# A minibinder against a sigma factor domain

The starting design is a minibinder of 65 residues in three helices: SEEEQMELFKILFIIMGDPLADKMAEKYEENPGGLSEDEFDEIEERKEEIFEEAKKEFKEFLAQQ

Its target is an RNA polymerase sigma factor 70 region 4 type 2 domain-containing protein from Alphaproteobacteria: MGVALDPEEIDRNTAIDGAAAAEAVLTLRSVEEAMKTLSEDHRTILHLVCVEELSYAEAAEVLDVPKGTVMSRLARARLALAERLGIE

Folding the sequences together gives this model.
């Protein structure tokens, strides 16, 4: 006589994982679409810092601005993107 | 693509939580000469931590696919 796994435990784990994955995919599409609606300056600063992972100093050299300006532009770009996504 | 999804994860994580950078940006706008190199280093370190967390969460996301 064997002992079977609890089907409810398996179902619960599978359902949770599937729902989380679906929400993550939808969230990524929303971020991608919102990025397209940003000004060129906001997209550029997010790309340099987040995608290319440049330091503030490195991004400042690329843009020919003080690194504090990079920091403030990124903060404004971040707020603009969050507003489009409905995150406050 | 997987690379594009990683990029979007990093952007999402920076949007959701970098209050230190937000506070320092406000301080800088009020007094542009008021941030030390140590303060910039701290902001940079926090950003790197956020990206590390985003990459970790992305790997977990892929494992669930």

Binder helix 1 lays L8, I11, L12 and I15 against a hydrophobic surface that includes target L28, V31, C50 and L81. Helix 2 meets target M71 and R78, while helix 3 runs along the target's E53 to Y56 stretch.

All structures and binding outcomes here are computed predictions, not laboratory measurements. Each mutant is made from the best design so far, called the reference, and compared with it. Changes are always in the binder, and target residues are marked as such.

## The target loop and the surroundings of target R78

Is F9Y+E44R predicted to enhance affinity, reduce it or leave it alone? It reduces predicted affinity sharply. In the reference, F9 rests on target L28, while E44 touches target S55 and hydrogen-bonds to the backbone of target Y56. The mutant cannot be placed reliably, so its contacts are unknown. Arginine may be unable to replace that bond, though either change could be responsible.

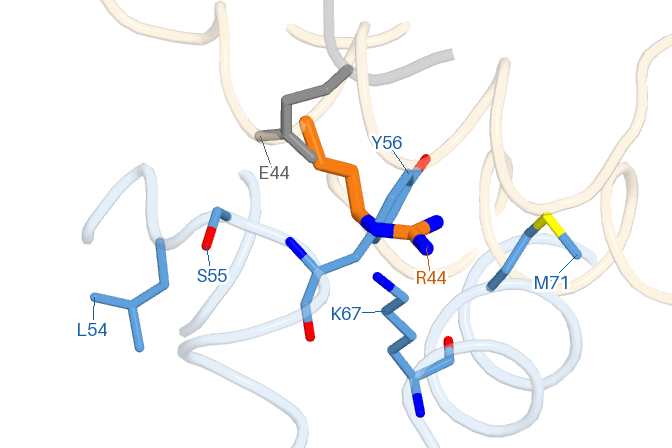
E44R near target S55, Y56 and K67, with the old side chain gray, the new one orange and target residues blue. Each close-up shows one of several predicted models, with close polar atoms joined by dashes; the text goes by what most predictions agree on, which may be fewer bonds.

How does D18F+P19D affect modelled binding? Binding is predicted to improve, and this mutant becomes the reference. Loop residue D18 only grazes target R78, whereas F18 lies against target L74 and R78 and hydrogen-bonds to the arginine through its backbone. D19 brushes target R78, where P19 has no lasting contact. Covering nonpolar surface with the ring probably helps, but the two changes are not separated here.

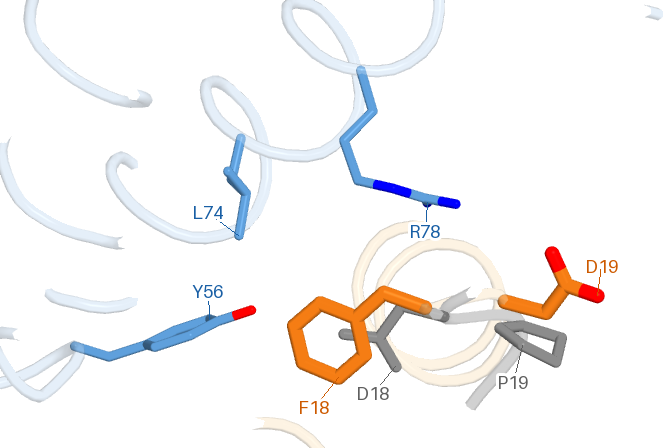
D18F+P19D beside target Y56, L74 and R78.

Does D22Q+K47M help or hurt? It hurts predicted binding badly. D22 in helix 2 forms a salt bridge with target R78, and K47 in helix 3 hydrogen-bonds to the backbone of target L54. No dependable arrangement emerges for the mutant. Glutamine lacks the charge and methionine the hydrogen-bond donor, so either loss could matter.

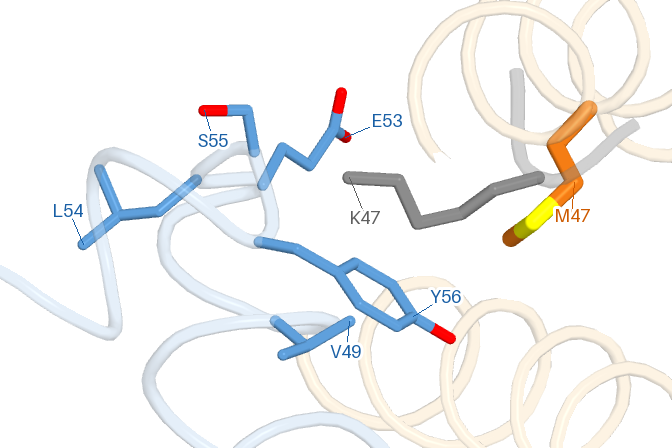
K47M beside target V49, L54 and Y56.

Can I15A+Q64M be regarded as beneficial? No, it is predicted to be highly detrimental. I15 in helix 1 nestles against target R78, L81 and A82. Alanine keeps the backbone hydrogen bond to target R78 but packs only against target L81, and binder I14 and F18 lose their backbone bonds to that arginine. Position 64 stays clear of the target in both designs, which suggests that alanine is too small at 15.

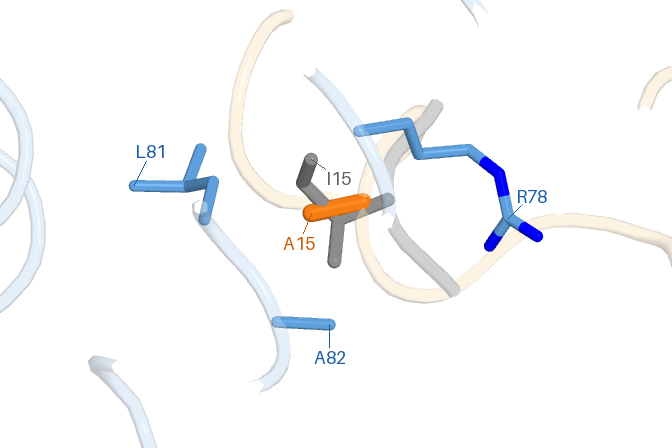
I15A with target R78, L81 and A82.

Is I15F+Q64Y affinity-enhancing, affinity-reducing or neutral? It is computed to be strongly affinity-reducing. F15 keeps target A82 and the backbone bond, but trades packing against target R78 and L81 for target L85 and I87. Binder I14 and F18 also stop leaning on target R78, while Y64 finds no steady partner. The ring may be too bulky to let its neighbours settle.

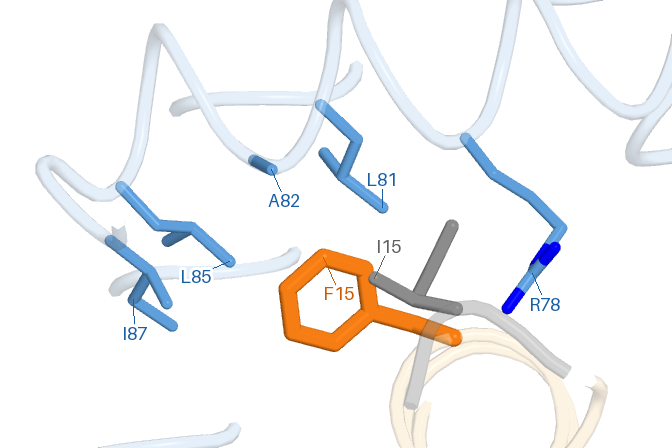
I15F among target R78, L81, A82, L85 and I87.

## Where helices 2 and 3 meet the target

What is the binding outcome of Y28L+E44R? Predicted binding is severely impaired. In the reference, Y28 in helix 2 covers target G68 and E44 bonds to the backbone of target Y56, but the mutant has no trustworthy placement. E44R now appears in two large losses, which casts suspicion on it without clearing Y28L.

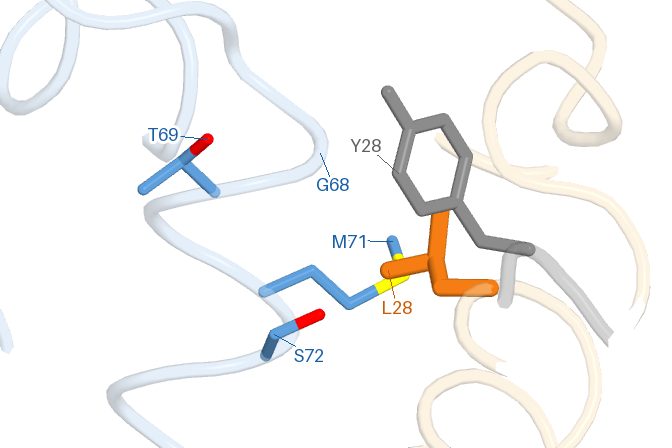
Y28L near target G68, M71 and S72.

Is E29D+F51L expected to help or hurt binding? It helps in the prediction, and both changes are carried forward. E29 in helix 2 hydrogen-bonds to target S72 and pairs with target R76, whereas the shorter D29 hardly reaches the serine. L51 in helix 3 touches target C50 and E53, as F51 does. Elsewhere, I11 gains target V51 and F18 gains target Y56. The binder may settle differently, but the contacts at the changed positions do not explain the gain.

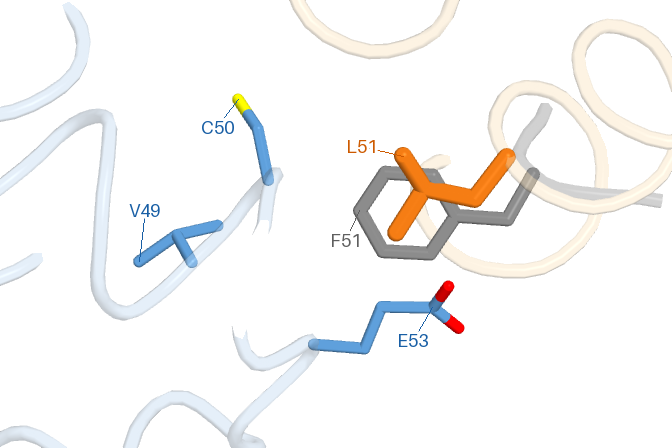
F51L beside target V49, C50 and E53.

Does E44Q+E57Y benefit engagement of the target? No, modelled binding is far worse, and the binder's position becomes uncertain. E57 has no steady target contact in the reference, so attention falls on E44 and its bond to the backbone of target Y56. Glutamine has a similar shape but no charge, hinting that this site prefers a carboxylate as its hydrogen-bond acceptor.

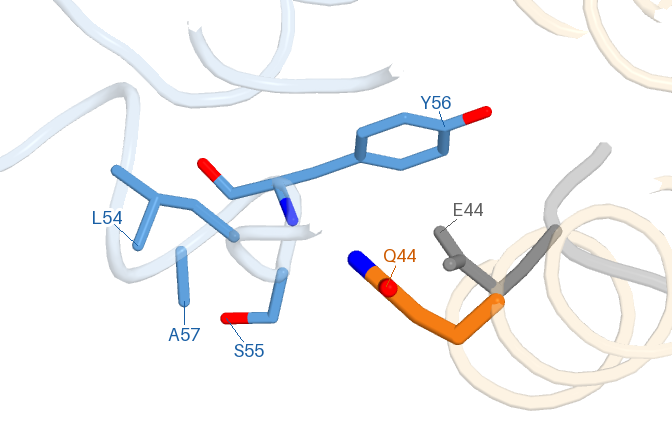
E44Q beside target L54, S55, Y56 and A57.

Does E53P+K55R raise affinity, lower it or do neither? It greatly lowers predicted affinity, leaving no reliable complex to inspect. In the reference, binder E53 makes no lasting target contact, while K55 forms a salt bridge with target E53. Arginine preserves the positive charge, but proline tends to break helices. Disruption of helix 3 is therefore a plausible, unproven cause.

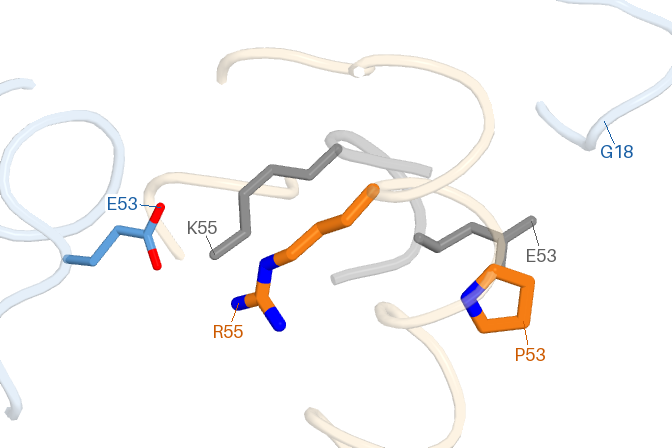
E53P+K55R in the binder, shown with target G18 and E53.

How is the binding of D22W+M24L best characterised? It is predicted to be heavily impaired, and the new contacts cannot be established. Both positions lie in helix 2, where M24 only skims target M71 and D22 pairs with target R78. Tryptophan removes that charge and adds bulk. Together with the D22Q mutant, this suggests that the salt bridge matters, although neither isolates it.

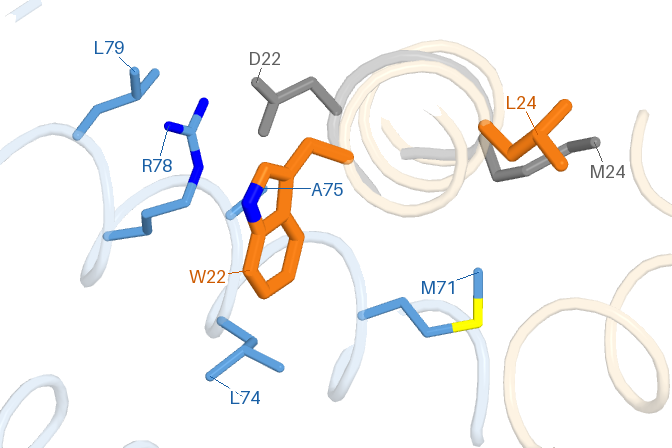
D22W+M24L near target M71, A75 and R78.

## Helix 1 and the turn into helix 2

Does L12Y+F18D help or hurt? It hurts computed binding. Y12 keeps the contact of L12 with target V31 and adds target T27. D18 retains the backbone bond to target R78 but gives up the ring's packing against target Y56, L74 and R78. The salt bridge that D19 makes with target R78 in the reference also goes. This supports, without proving, a role for the ring at 18.

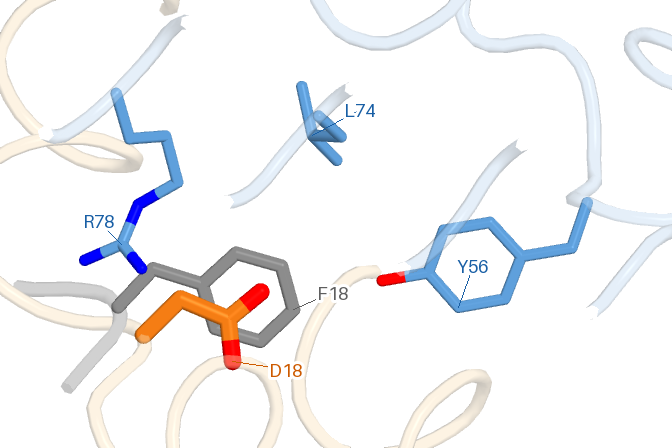
F18D beside target Y56, L74 and R78.

Can I15V+E44D be considered beneficial? Yes, predicted binding improves, and this mutant becomes the reference. V15 no longer packs against target R78, but keeps the backbone bond to it and still touches target L81 and A82. D44 preserves the contacts of E44 with target S55 and Y56. Elsewhere, K10 gains target C50, F61 gains target A21, and E4 no longer sits near the like-charged target E32. Each side chain loses one carbon while keeping its character, perhaps allowing a closer fit.

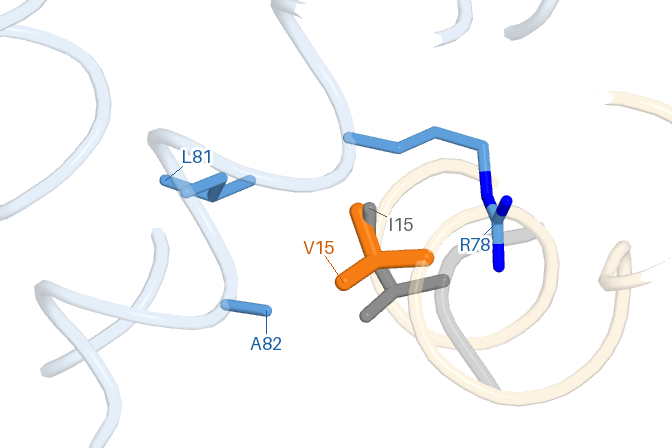
I15V with target R78, L81 and A82.

Is E7A+A21L enhancing, reducing or neutral for affinity? It reduces expected affinity. A7 still touches target V51, as E7 does. A21 in helix 2 scarcely meets the target, while L21 reaches target M71, L74 and A75. However, K10 and I11 lose their packing against target C50, and I14 against target R78. The new bulk may gain local contact at the expense of helix 1.

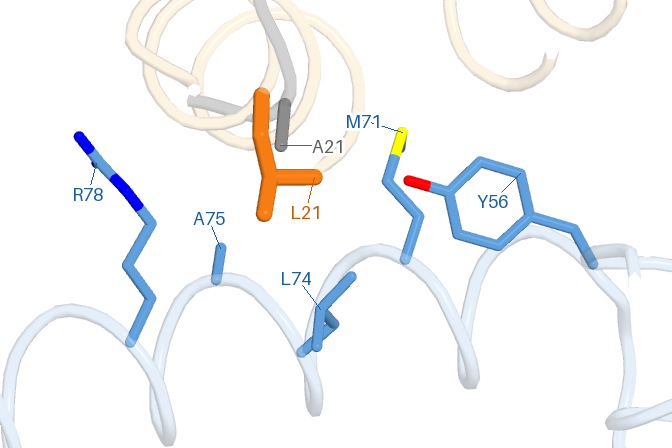
A21L among target M71, L74, A75 and R78.

## The patches around target M71 and C50

What does Y28W+I43M do to binding? Predicted binding is about unchanged, so the reference stays. W28 covers target G68 and M71 just as Y28 does. M43 in helix 3 keeps the contact of I43 with target Y56 and adds target M71, which F40 loses. This patch seems to tolerate some exchange among large hydrophobic side chains.

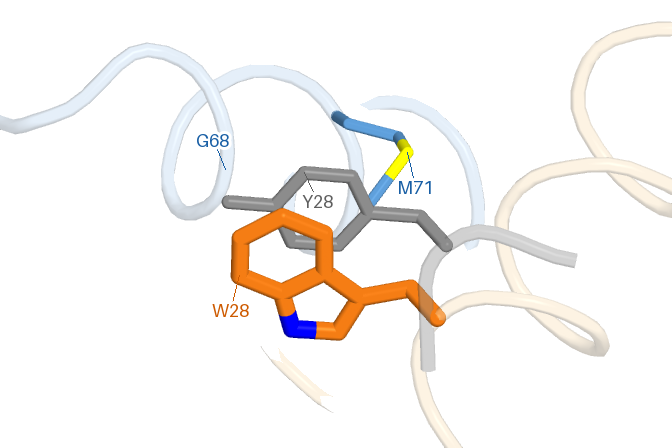
Y28W beside target G68 and M71.

Is E7V+D19T a help or a hindrance? It hinders modelled binding. V7 keeps the contact with target V51, but T19 only brushes target R78, where D19 makes a salt bridge. Binder L51 also loses target C50. The missing charge at 19 is a reasonable explanation, though both mutants that replace E7 fare worse, so that position may contribute.

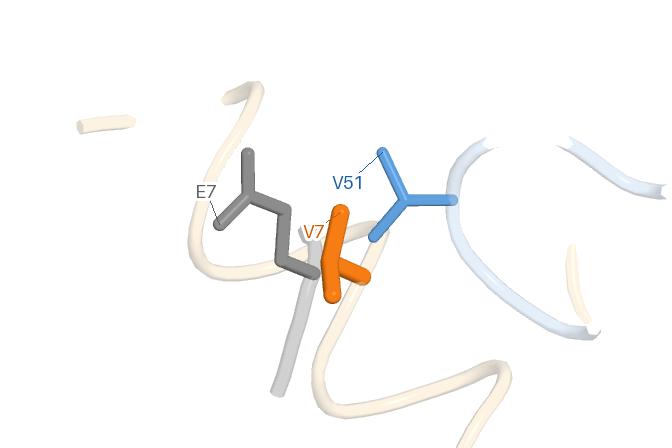
E7V beside target V51.

Is Y28F+L51R beneficial for engaging the target? No, it is predicted to be very detrimental, with no credible bound arrangement. In the reference, Y28 lies on target G68 and M71, and L51 on target C50 and E53. Phenylalanine removes only a hydroxyl, whereas arginine brings length and charge to a packing position, making L51R the likelier cause.

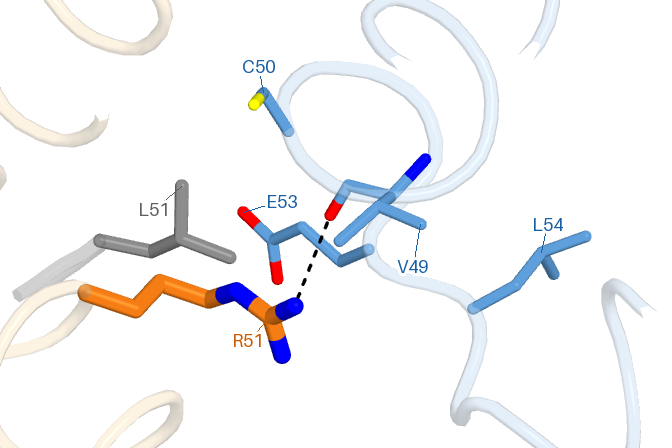
L51R near target V49, C50, E53 and L54.

## The whole interface

The best design overall is the I15V+E44D mutant, which also carries D18F+P19D and E29D+F51L. It is predicted to bind far better than the start, with a confidently modelled interface.

Its sequence is: SEEEQMELFKILFIVMGFDLADKMAEKYDENPGGLSEDEFDEIDERKEEILEEAKKEFKEFLAQQ

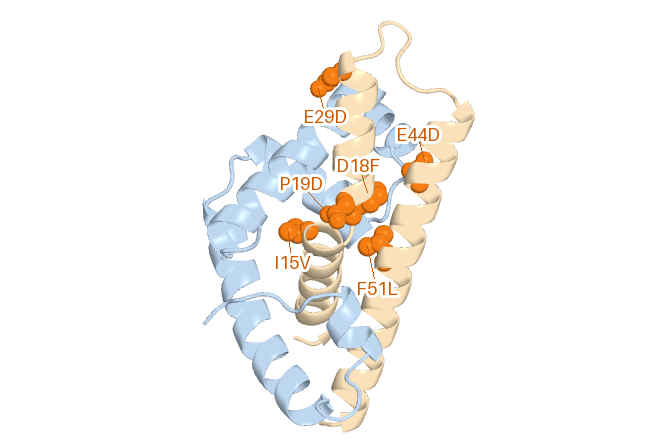
The final complex, with the target pale blue, the binder pale orange and side chains that differ from the start as orange spheres.

Because the changes come in pairs, preferences at single positions are inferences. The predictions favor a hydrophobic face on helix 1, built from L8, I11, L12 and I14, with a medium, branched side chain such as valine at 15. Around target R78, they favor phenylalanine at 18 and acids at 19 and 22. An aromatic ring at 28 suits target G68 and M71. Along the target loop, they favor an acid at 44, leucine at 51 and retaining the lysines at 10, 47 and 55.

The predictions argue against very small or bulky residues at 15, extra bulk at 21, removing the acids at 19, 22 or 44, arginine at 51 and proline within helix 3.